A minibinder against a helical face of TusB

A tyrosine on one of the target's helices is the landmark of this site, an aromatic ring offering both a flat face and a hydroxyl. The target is the sulfurtransferase complex subunit TusB from Aliidiomarina, and the binder is a 90-residue miniprotein. All structures and binding effects described here are computed, and none is measured.

Target sequence: MALLHVFSSFESFQRGISVIHSMSDEDSVLLRADALYQLVGDAQFGPRCHALKTDALARGLNPELFASVQWIDYADWVDLVVAHDASIDW

Starting binder: SKRRRELEAIIATLKAEKASLLREAIGLKYQIKDDQRRVAALENGEADGEEDGTPEELKAEIAVLEAKAKSVIDSVTRTDAAEMAVEALL

The two are predicted to dock like this:
């Protein structure tokens, strides 16, 4: 079963960070909204971790400075949802 | 102030509209996925095709749904841009 894990707040990512460590190879992560502030810290992100570009730009975050995630737009987000069996909002 | 409350209400409305459009786009993509499965079944001779018409008719319907999904996603992008513009006034 492939799950898309969506994090929309700084607090929810802290609660869910163990998910990234234990998630299946079929799972993916999307950081959006205030969860994007986690990129400023020391957290490690893998190739299956995505971040919503428009939310970053609205918050003054420069995607070029945070290359450890896959930067996506809304069309990519919709495709991620459809490509997974379920989407979980943390 | 009265102006700040008005801008915050507009932002809330735009966020709700954006969420609704995104759900619509996801629904359209699920419909496309289902239709693609039906085309594959018909082309493999596993037909219950009497209900759904020909593969050519289903492929035309998929193209219509794809165009609509693109239009809905473009609306998400425009709504997001409007939200960002209003937020800049705060």
């Amino acid at each position: 079963m492939a799950l898309l894990h969506v994090f929309s707040s700084f607090e929810s990512f802290q609660r869910g960070i163990s998910v990234i460590h234990s998630m299946s190879d079929e799972d993916s992560v999307l950081l959006r909204a205030d969860a994007l502030y986690q990129l400023v810290g020391d957290a490690q992100f893998g190739p299956r971790c995505h971040a919503l570009k428009t939310d970053a730009l609205a918050r003054g975050l420069n995607p070029e400075l945070f290359a450890s995630v896959q930067w996506i737009d809304y069309a990519d987000w919709v495709d991620l949802v459809v490509a997974h069996d379920a989407s979980i909002d943390w | 102030s009265k102006r700040r409350r008005e801008l915050e209400a507009i932002i809330a409305t735009l966020k709700a509209e954006k969420a609704s459009l995104l759900r619509e786009a996801i629904g359209l993509k699920y419909q496309i996925k289902d239709d693609q499965r039906r085309v594959a079944a018909l082309e493999n001779g596993e037909a219950d095709g009497e209900e759904d018409g020909t593969p050519e008719e289903l492929k035309a319907e998929i193209a219509v749904l794809e165009a609509k999904a693109k239009s809905v996603i473009d609306s998400v992008t425009r709504t997001d841009a409007a939200e960002m513009a209003v937020e800049a006034l705060l």

That tyrosine is Tyr74, followed along the target by Ala75, Trp77, Val78, Asp79, Val81 and Val82. The binder's first helix lays Lys18, Leu22, Ile26, Lys29 and Lys33 along this stretch. Its second helix brings Ile73, Val76, Asp80 and Met84, reaching across to the target's Thr54 and Ala58. Each trial makes substitutions in the working design, meaning the best binder so far, and is compared with it.

Trial 1. Following D80L, the target is predicted to be bound less well than by the working design. The binder's Asp80 hydrogen bonds to the target's Thr54 and Tyr74 and rests against the ring, though it lies near the like-charged Asp55. Leucine removes that repulsion but cannot hydrogen bond, and the variant finds no reliable placement. The polar contacts may be worth their electrostatic price, and Asp80 stays.

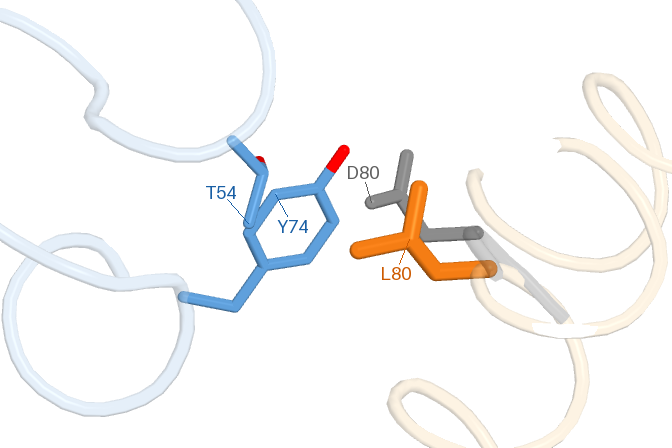
D80L beside Thr54 and Tyr74, with the old side chain in gray, the new one in orange and the target's residues in blue. In every panel, a dashed line is a polar contact in that particular model; some don't hold up in repeat predictions, and the text doesn't count them.

Trial 2. Together, I26A, V76F and D80E produce looser predicted binding than the working design. Alanine shortens the side chain covering the target's Val78 and Val81, while phenylalanine and glutamate enlarge residues touching Tyr74. The complex cannot be modelled with confidence, and the loss cannot be assigned to any one substitution. None is kept.

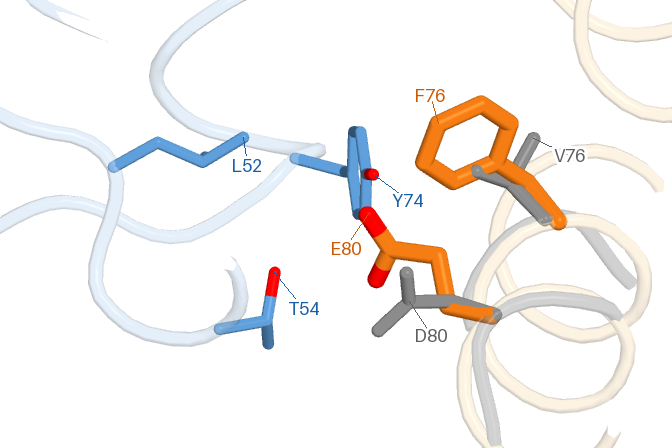
D80E and V76F, with the variant laid onto the earlier pose, near the target's Leu52, Thr54 and Tyr74.

Trial 3. Against the target, the form carrying S20T, D35N and V76I is predicted to perform far better than the working design. Positions 20 and 35, in the first helix, make no lasting target contact before or after. Ile76 sits against the target's Tyr74 as valine did, and its extra carbon may cover the ring more fully, but the three effects are not separated. All three are carried forward.

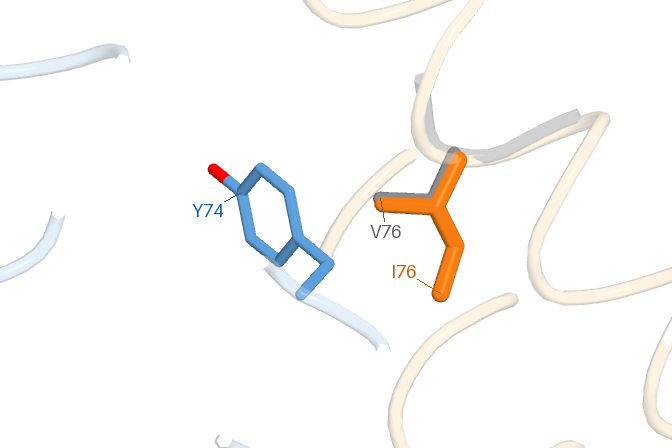
V76I next to the target's Tyr74.

Trial 4. With A25Q, the target is expected to be bound far less well. In the working design, Ala25 of the first helix sets its methyl against the target's Val78. Glutamine is longer and polar, and probably finds neither room nor a partner there. The variant has no dependable docking, and alanine remains.

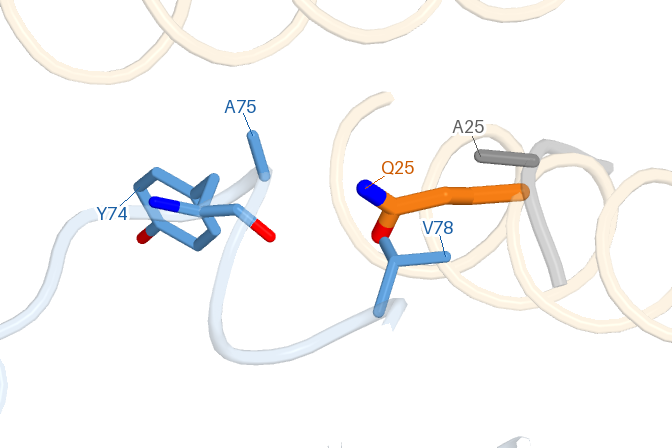
A25Q, laid onto the earlier pose, with the target's Tyr74, Ala75 and Val78.

Trial 5. K33I, compared with the working design, gives weaker computed binding. Lys33, further along the first helix, hydrogen bonds to the backbone of the target's Val82. Isoleucine makes a nonpolar contact with that valine instead, and the bond from the binder's Asp80 to Thr54 also disappears. Hydrophobic contact seems a poor exchange here, so lysine stays.

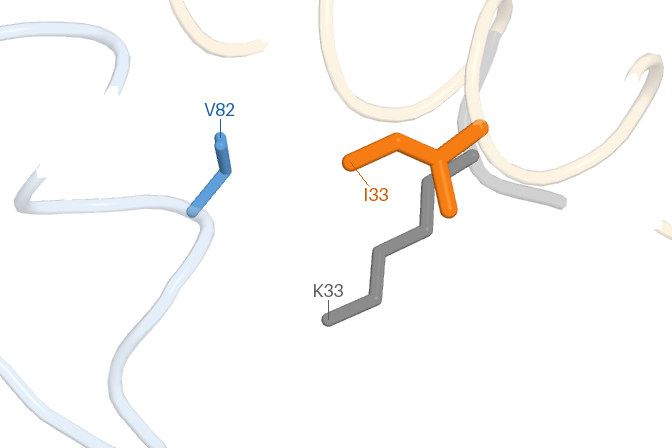
K33I beside the target's Val82.

Trial 6. The I10E form is predicted to outperform the working design. Neither residue at this position, early in the first helix, touches the target consistently, so contacts do not explain the gain. Glutamate may suit the binder's own surface or helix better than isoleucine does. Glu10 joins the working design.

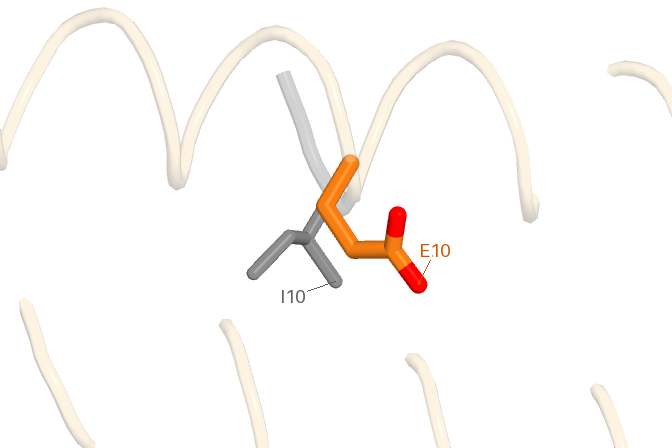
I10E, with no target residue close enough to draw.

Trial 7. Following A12S, the target is predicted to be bound about as well as before. This first-helix position lies off the interface with either residue, and the added hydroxyl gains no regular partner on the target. The working design keeps Ala12.

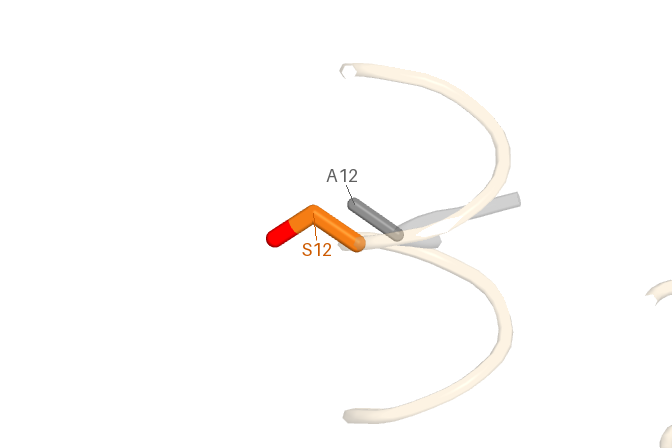
A12S, with no target residue near enough to show.

Trial 8. D80P produces roughly equivalent predicted binding. In the working design, Asp80 bonds to the target's Thr54 and leans on Tyr74, still close to Asp55. Proline, which tends to disrupt a helix, touches the target's Ala86 instead, with the binder docked differently. The tie therefore says little about whether proline could do aspartate's job in the original pose. Asp80 is retained.

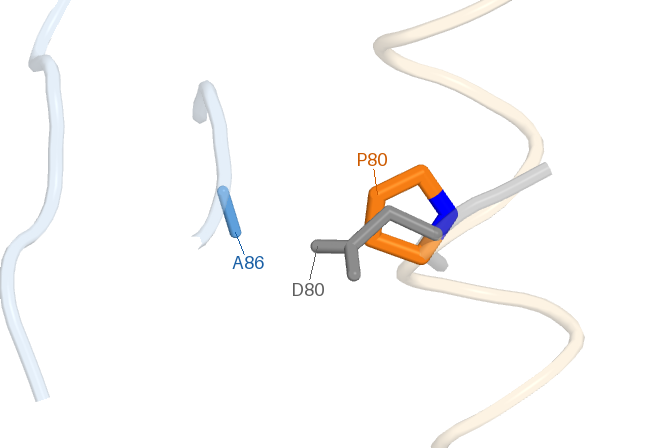
D80P near the target's Ala86, with the old binder laid onto the new pose.

Trial 9. In the calculation, the E10L form performs far worse than the working design. Leucine makes no sustained target contact either, yet the binder shifts on the site. With both isoleucine and leucine trailing glutamate, position 10 appears to prefer a charged side chain to a greasy one, for reasons the contacts do not reveal. Glu10 stays.

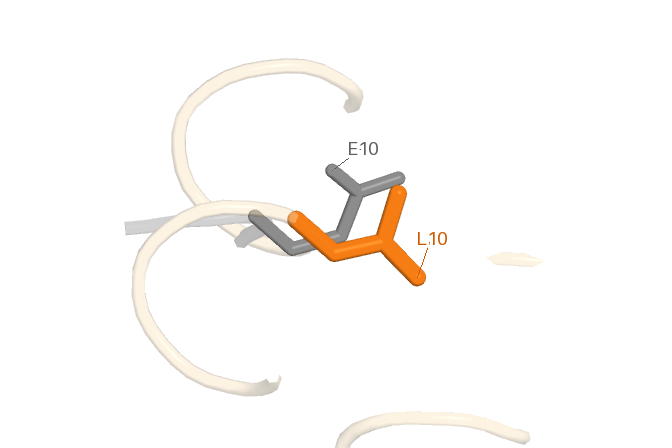
E10L, with no target residue within drawing range.

Trial 10. After K33M, the target is expected to be bound less well. Methionine has much of lysine's reach but lacks its amino group, so the hydrogen bond to the target's Val82 backbone gives way to nonpolar contact with that residue. As with isoleucine, this suggests that the position prefers a polar tip. Lys33 is kept.

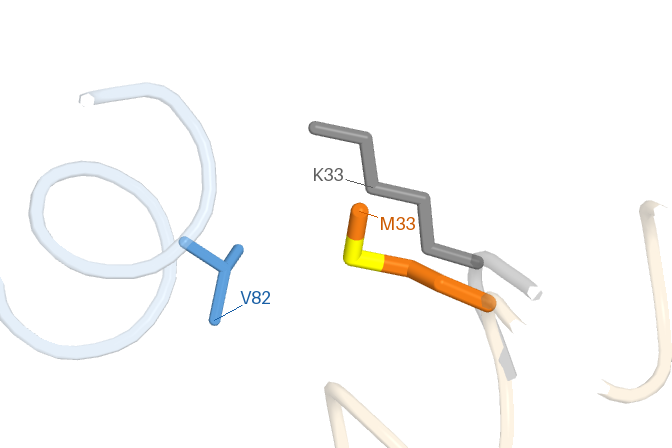
K33M alongside the target's Val82.

Trial 11. Combined, L22Y, A25L and I76V give far looser predicted binding. Beforehand, the binder's Leu22 lies against the target's Trp77, Ala25 against Val78 and Ile76 against Tyr74. The variant enlarges the first two and trims the third, and no convincing arrangement emerges. Crowding along the first helix is plausible, but the substitutions cannot be judged separately, and all are dropped.

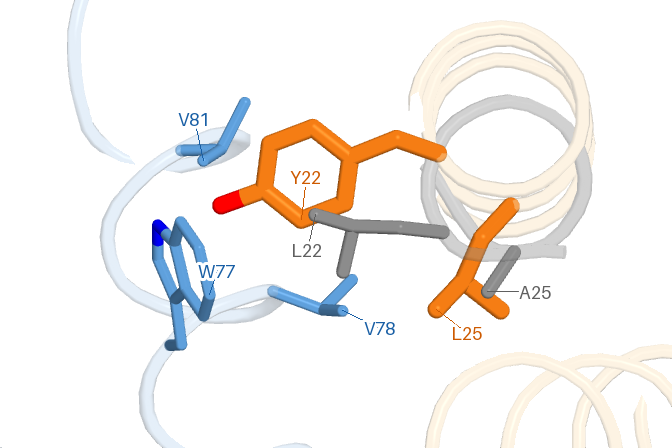
L22Y and A25L with the target's Trp77, Val78 and Val81.

Trial 12. The K29Y form is predicted to fall far short of the working design. The binder's Lys29 does two jobs, laying its aliphatic stem on the target's Val78 and forming a salt bridge with Asp79. Tyrosine is uncharged, broader and stiffer, probably a poor match for this pairing, and the binder's placement becomes uncertain. Lysine remains.

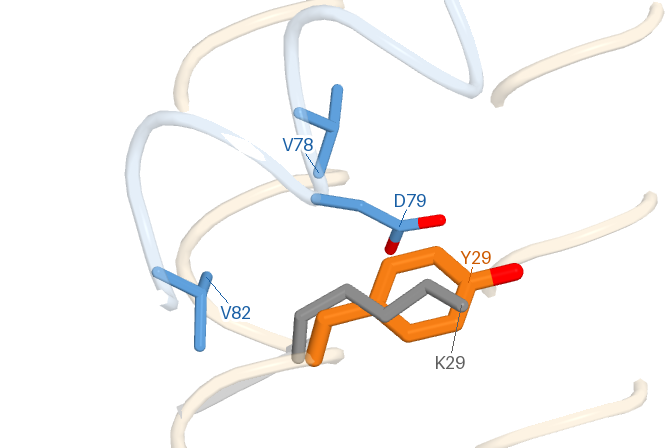
K29Y, laid onto the earlier pose, with the target's Val78, Asp79 and Val82.

Trial 13. Following K18F, the target is predicted to be bound far less well. Lys18 of the first helix hydrogen bonds to the target's Tyr74 despite the nearby positive charge of Arg32. Phenylalanine gives up that bond and nestles against Tyr74 and Trp77, which looks attractive locally. Elsewhere, however, the binder's Ile26 loses Val78, and Lys33 and Asp80 lose their bonds to Val82 and Thr54. The ring seems to unsettle the wider interface, and Lys18 stays.

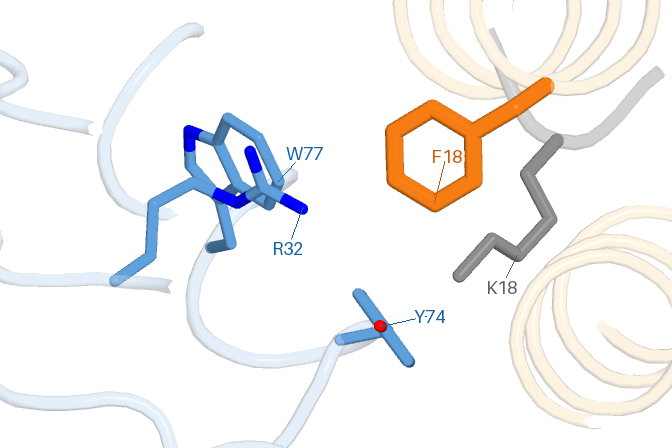
K18F among the target's Arg32, Tyr74 and Trp77.

Trial 14. T77D, compared with the working design, produces tighter computed binding. Thr77 in the binder's second helix has no persistent target contact, and aspartate only grazes the target's Tyr74. So light a touch hardly explains the gain, which may come from altered local charge or from the binder's own structure. Asp77 is carried forward.

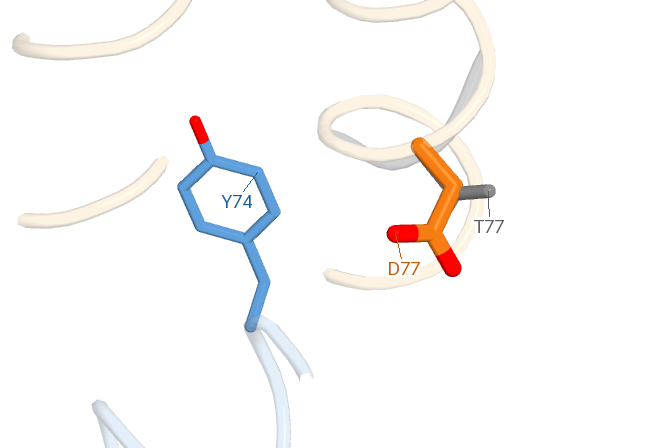
T77D near the target's Tyr74.

Trial 15. Against the target, the K29N form is expected to perform worse. Asparagine still touches the target's Val78 and reaches Asp79, but a neutral hydrogen bond replaces the salt bridge. Taken with the tyrosine result, this suggests that a positive charge on a long, flexible stem is what suits the position. Lys29 is retained.

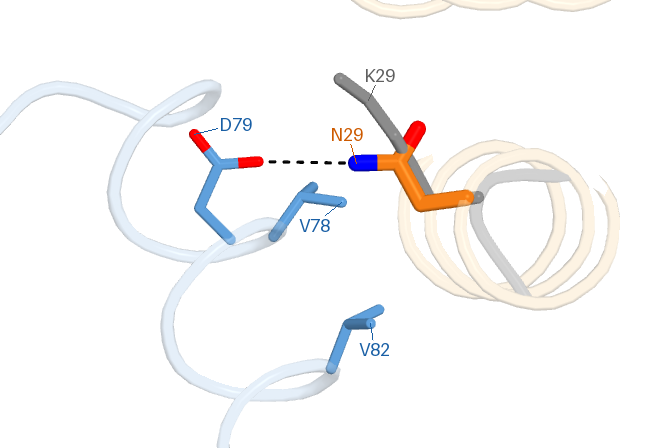
K29N with the target's Val78, Asp79 and Val82.

Trial 16. With I73Q, the target is predicted to be bound far less well. Ile73 of the second helix covers the methyl of the target's Ala75. Glutamine brings an amide to this nonpolar spot, where it would probably shed water without compensation, and the modelling yields no trustworthy complex. Isoleucine stays.

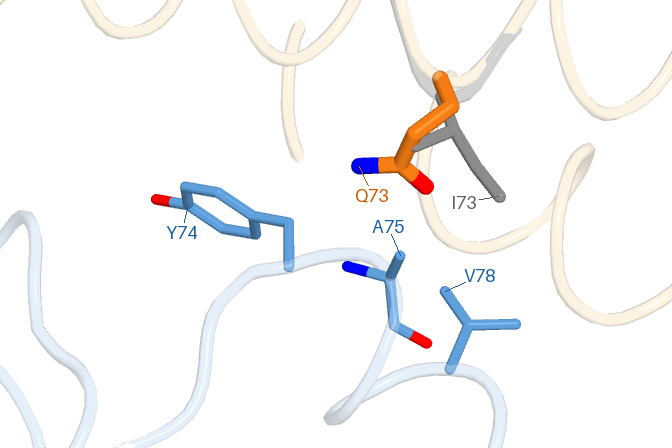
I73Q facing the target's Tyr74, Ala75 and Val78.

Trial 17. D80E on its own gives far weaker predicted binding than the working design. Glutamate keeps the hydrogen bond to the target's Thr54 and remains near Asp55, but now lies against Thr54 instead of Tyr74. The right charge is apparently not enough: aspartate's shorter reach seems to let it engage threonine and ring together in this pose. Asp80 remains.

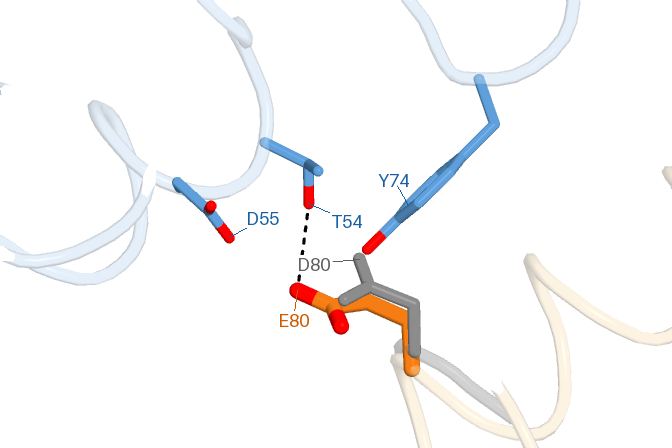
D80E with the target's Thr54, Asp55 and Tyr74.

Trial 18. The K33N form is predicted to perform on a par with the working design. Asparagine loses the backbone hydrogen bond and only brushes the target's Val82, so that bond appears dispensable. The earlier losses with isoleucine and methionine may reflect their hydrophobic character more than the missing bond. Lys33 is kept.

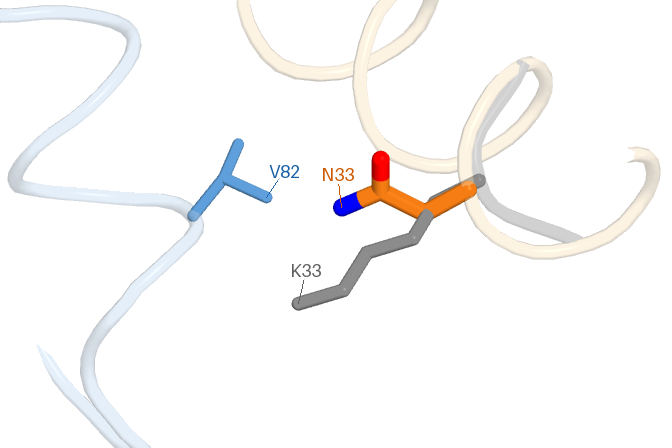
K33N near the target's Val82.

The best design overall is the one from trial 14, carrying I10E, S20T, D35N, V76I and T77D. It is predicted to bind far better than the starting binder, and its interface is modelled with confidence.

Final binder: SKRRRELEAEIATLKAEKATLLREAIGLKYQIKDNQRRVAALENGEADGEEDGTPEELKAEIAVLEAKAKSVIDSIDRTDAAEMAVEALL

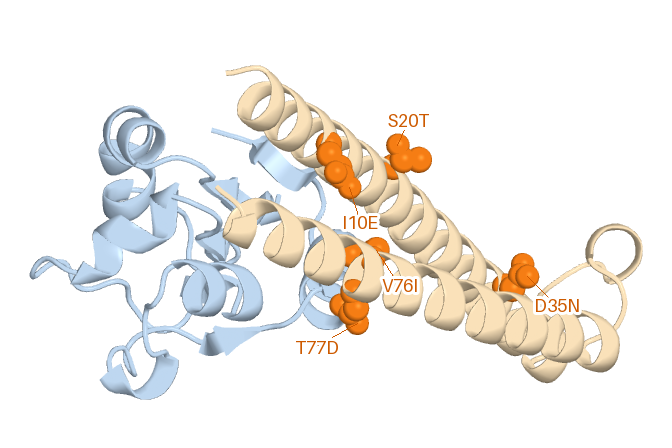
The whole final complex, with the target in pale blue, the binder in pale orange and the side chains that differ from the start as orange spheres.

The predictions favor a binder that fits closely fitting nonpolar side chains to the target's helix. The binder's Leu22 meets Trp77, a small Ala25 meets Val78, Ile26 spans Val78 and Val81, Ile73 covers Ala75 and Ile76 lies on Tyr74. Its Tyr30 on Val82 and Met84 on Ala58 complete the surface, though neither is varied here. Around this core, the predictions favor polar residues of the right length: Lys18 bonding to Tyr74, Lys29 pairing with Asp79, and a short Asp80 between Thr54 and Tyr74. Position 33 accepts lysine or asparagine, while glutamate at 10 and aspartate at 77 help with little or no direct contact.

In the binder, the predictions argue against glutamine at 25 or 73, aromatic rings at 18 or 29, loss of the positive charge at 29, leucine or glutamate at 80, and hydrophobic residues at 10 or 33. Here a new nonpolar contact is no guarantee of better predicted binding, particularly when it displaces a polar residue.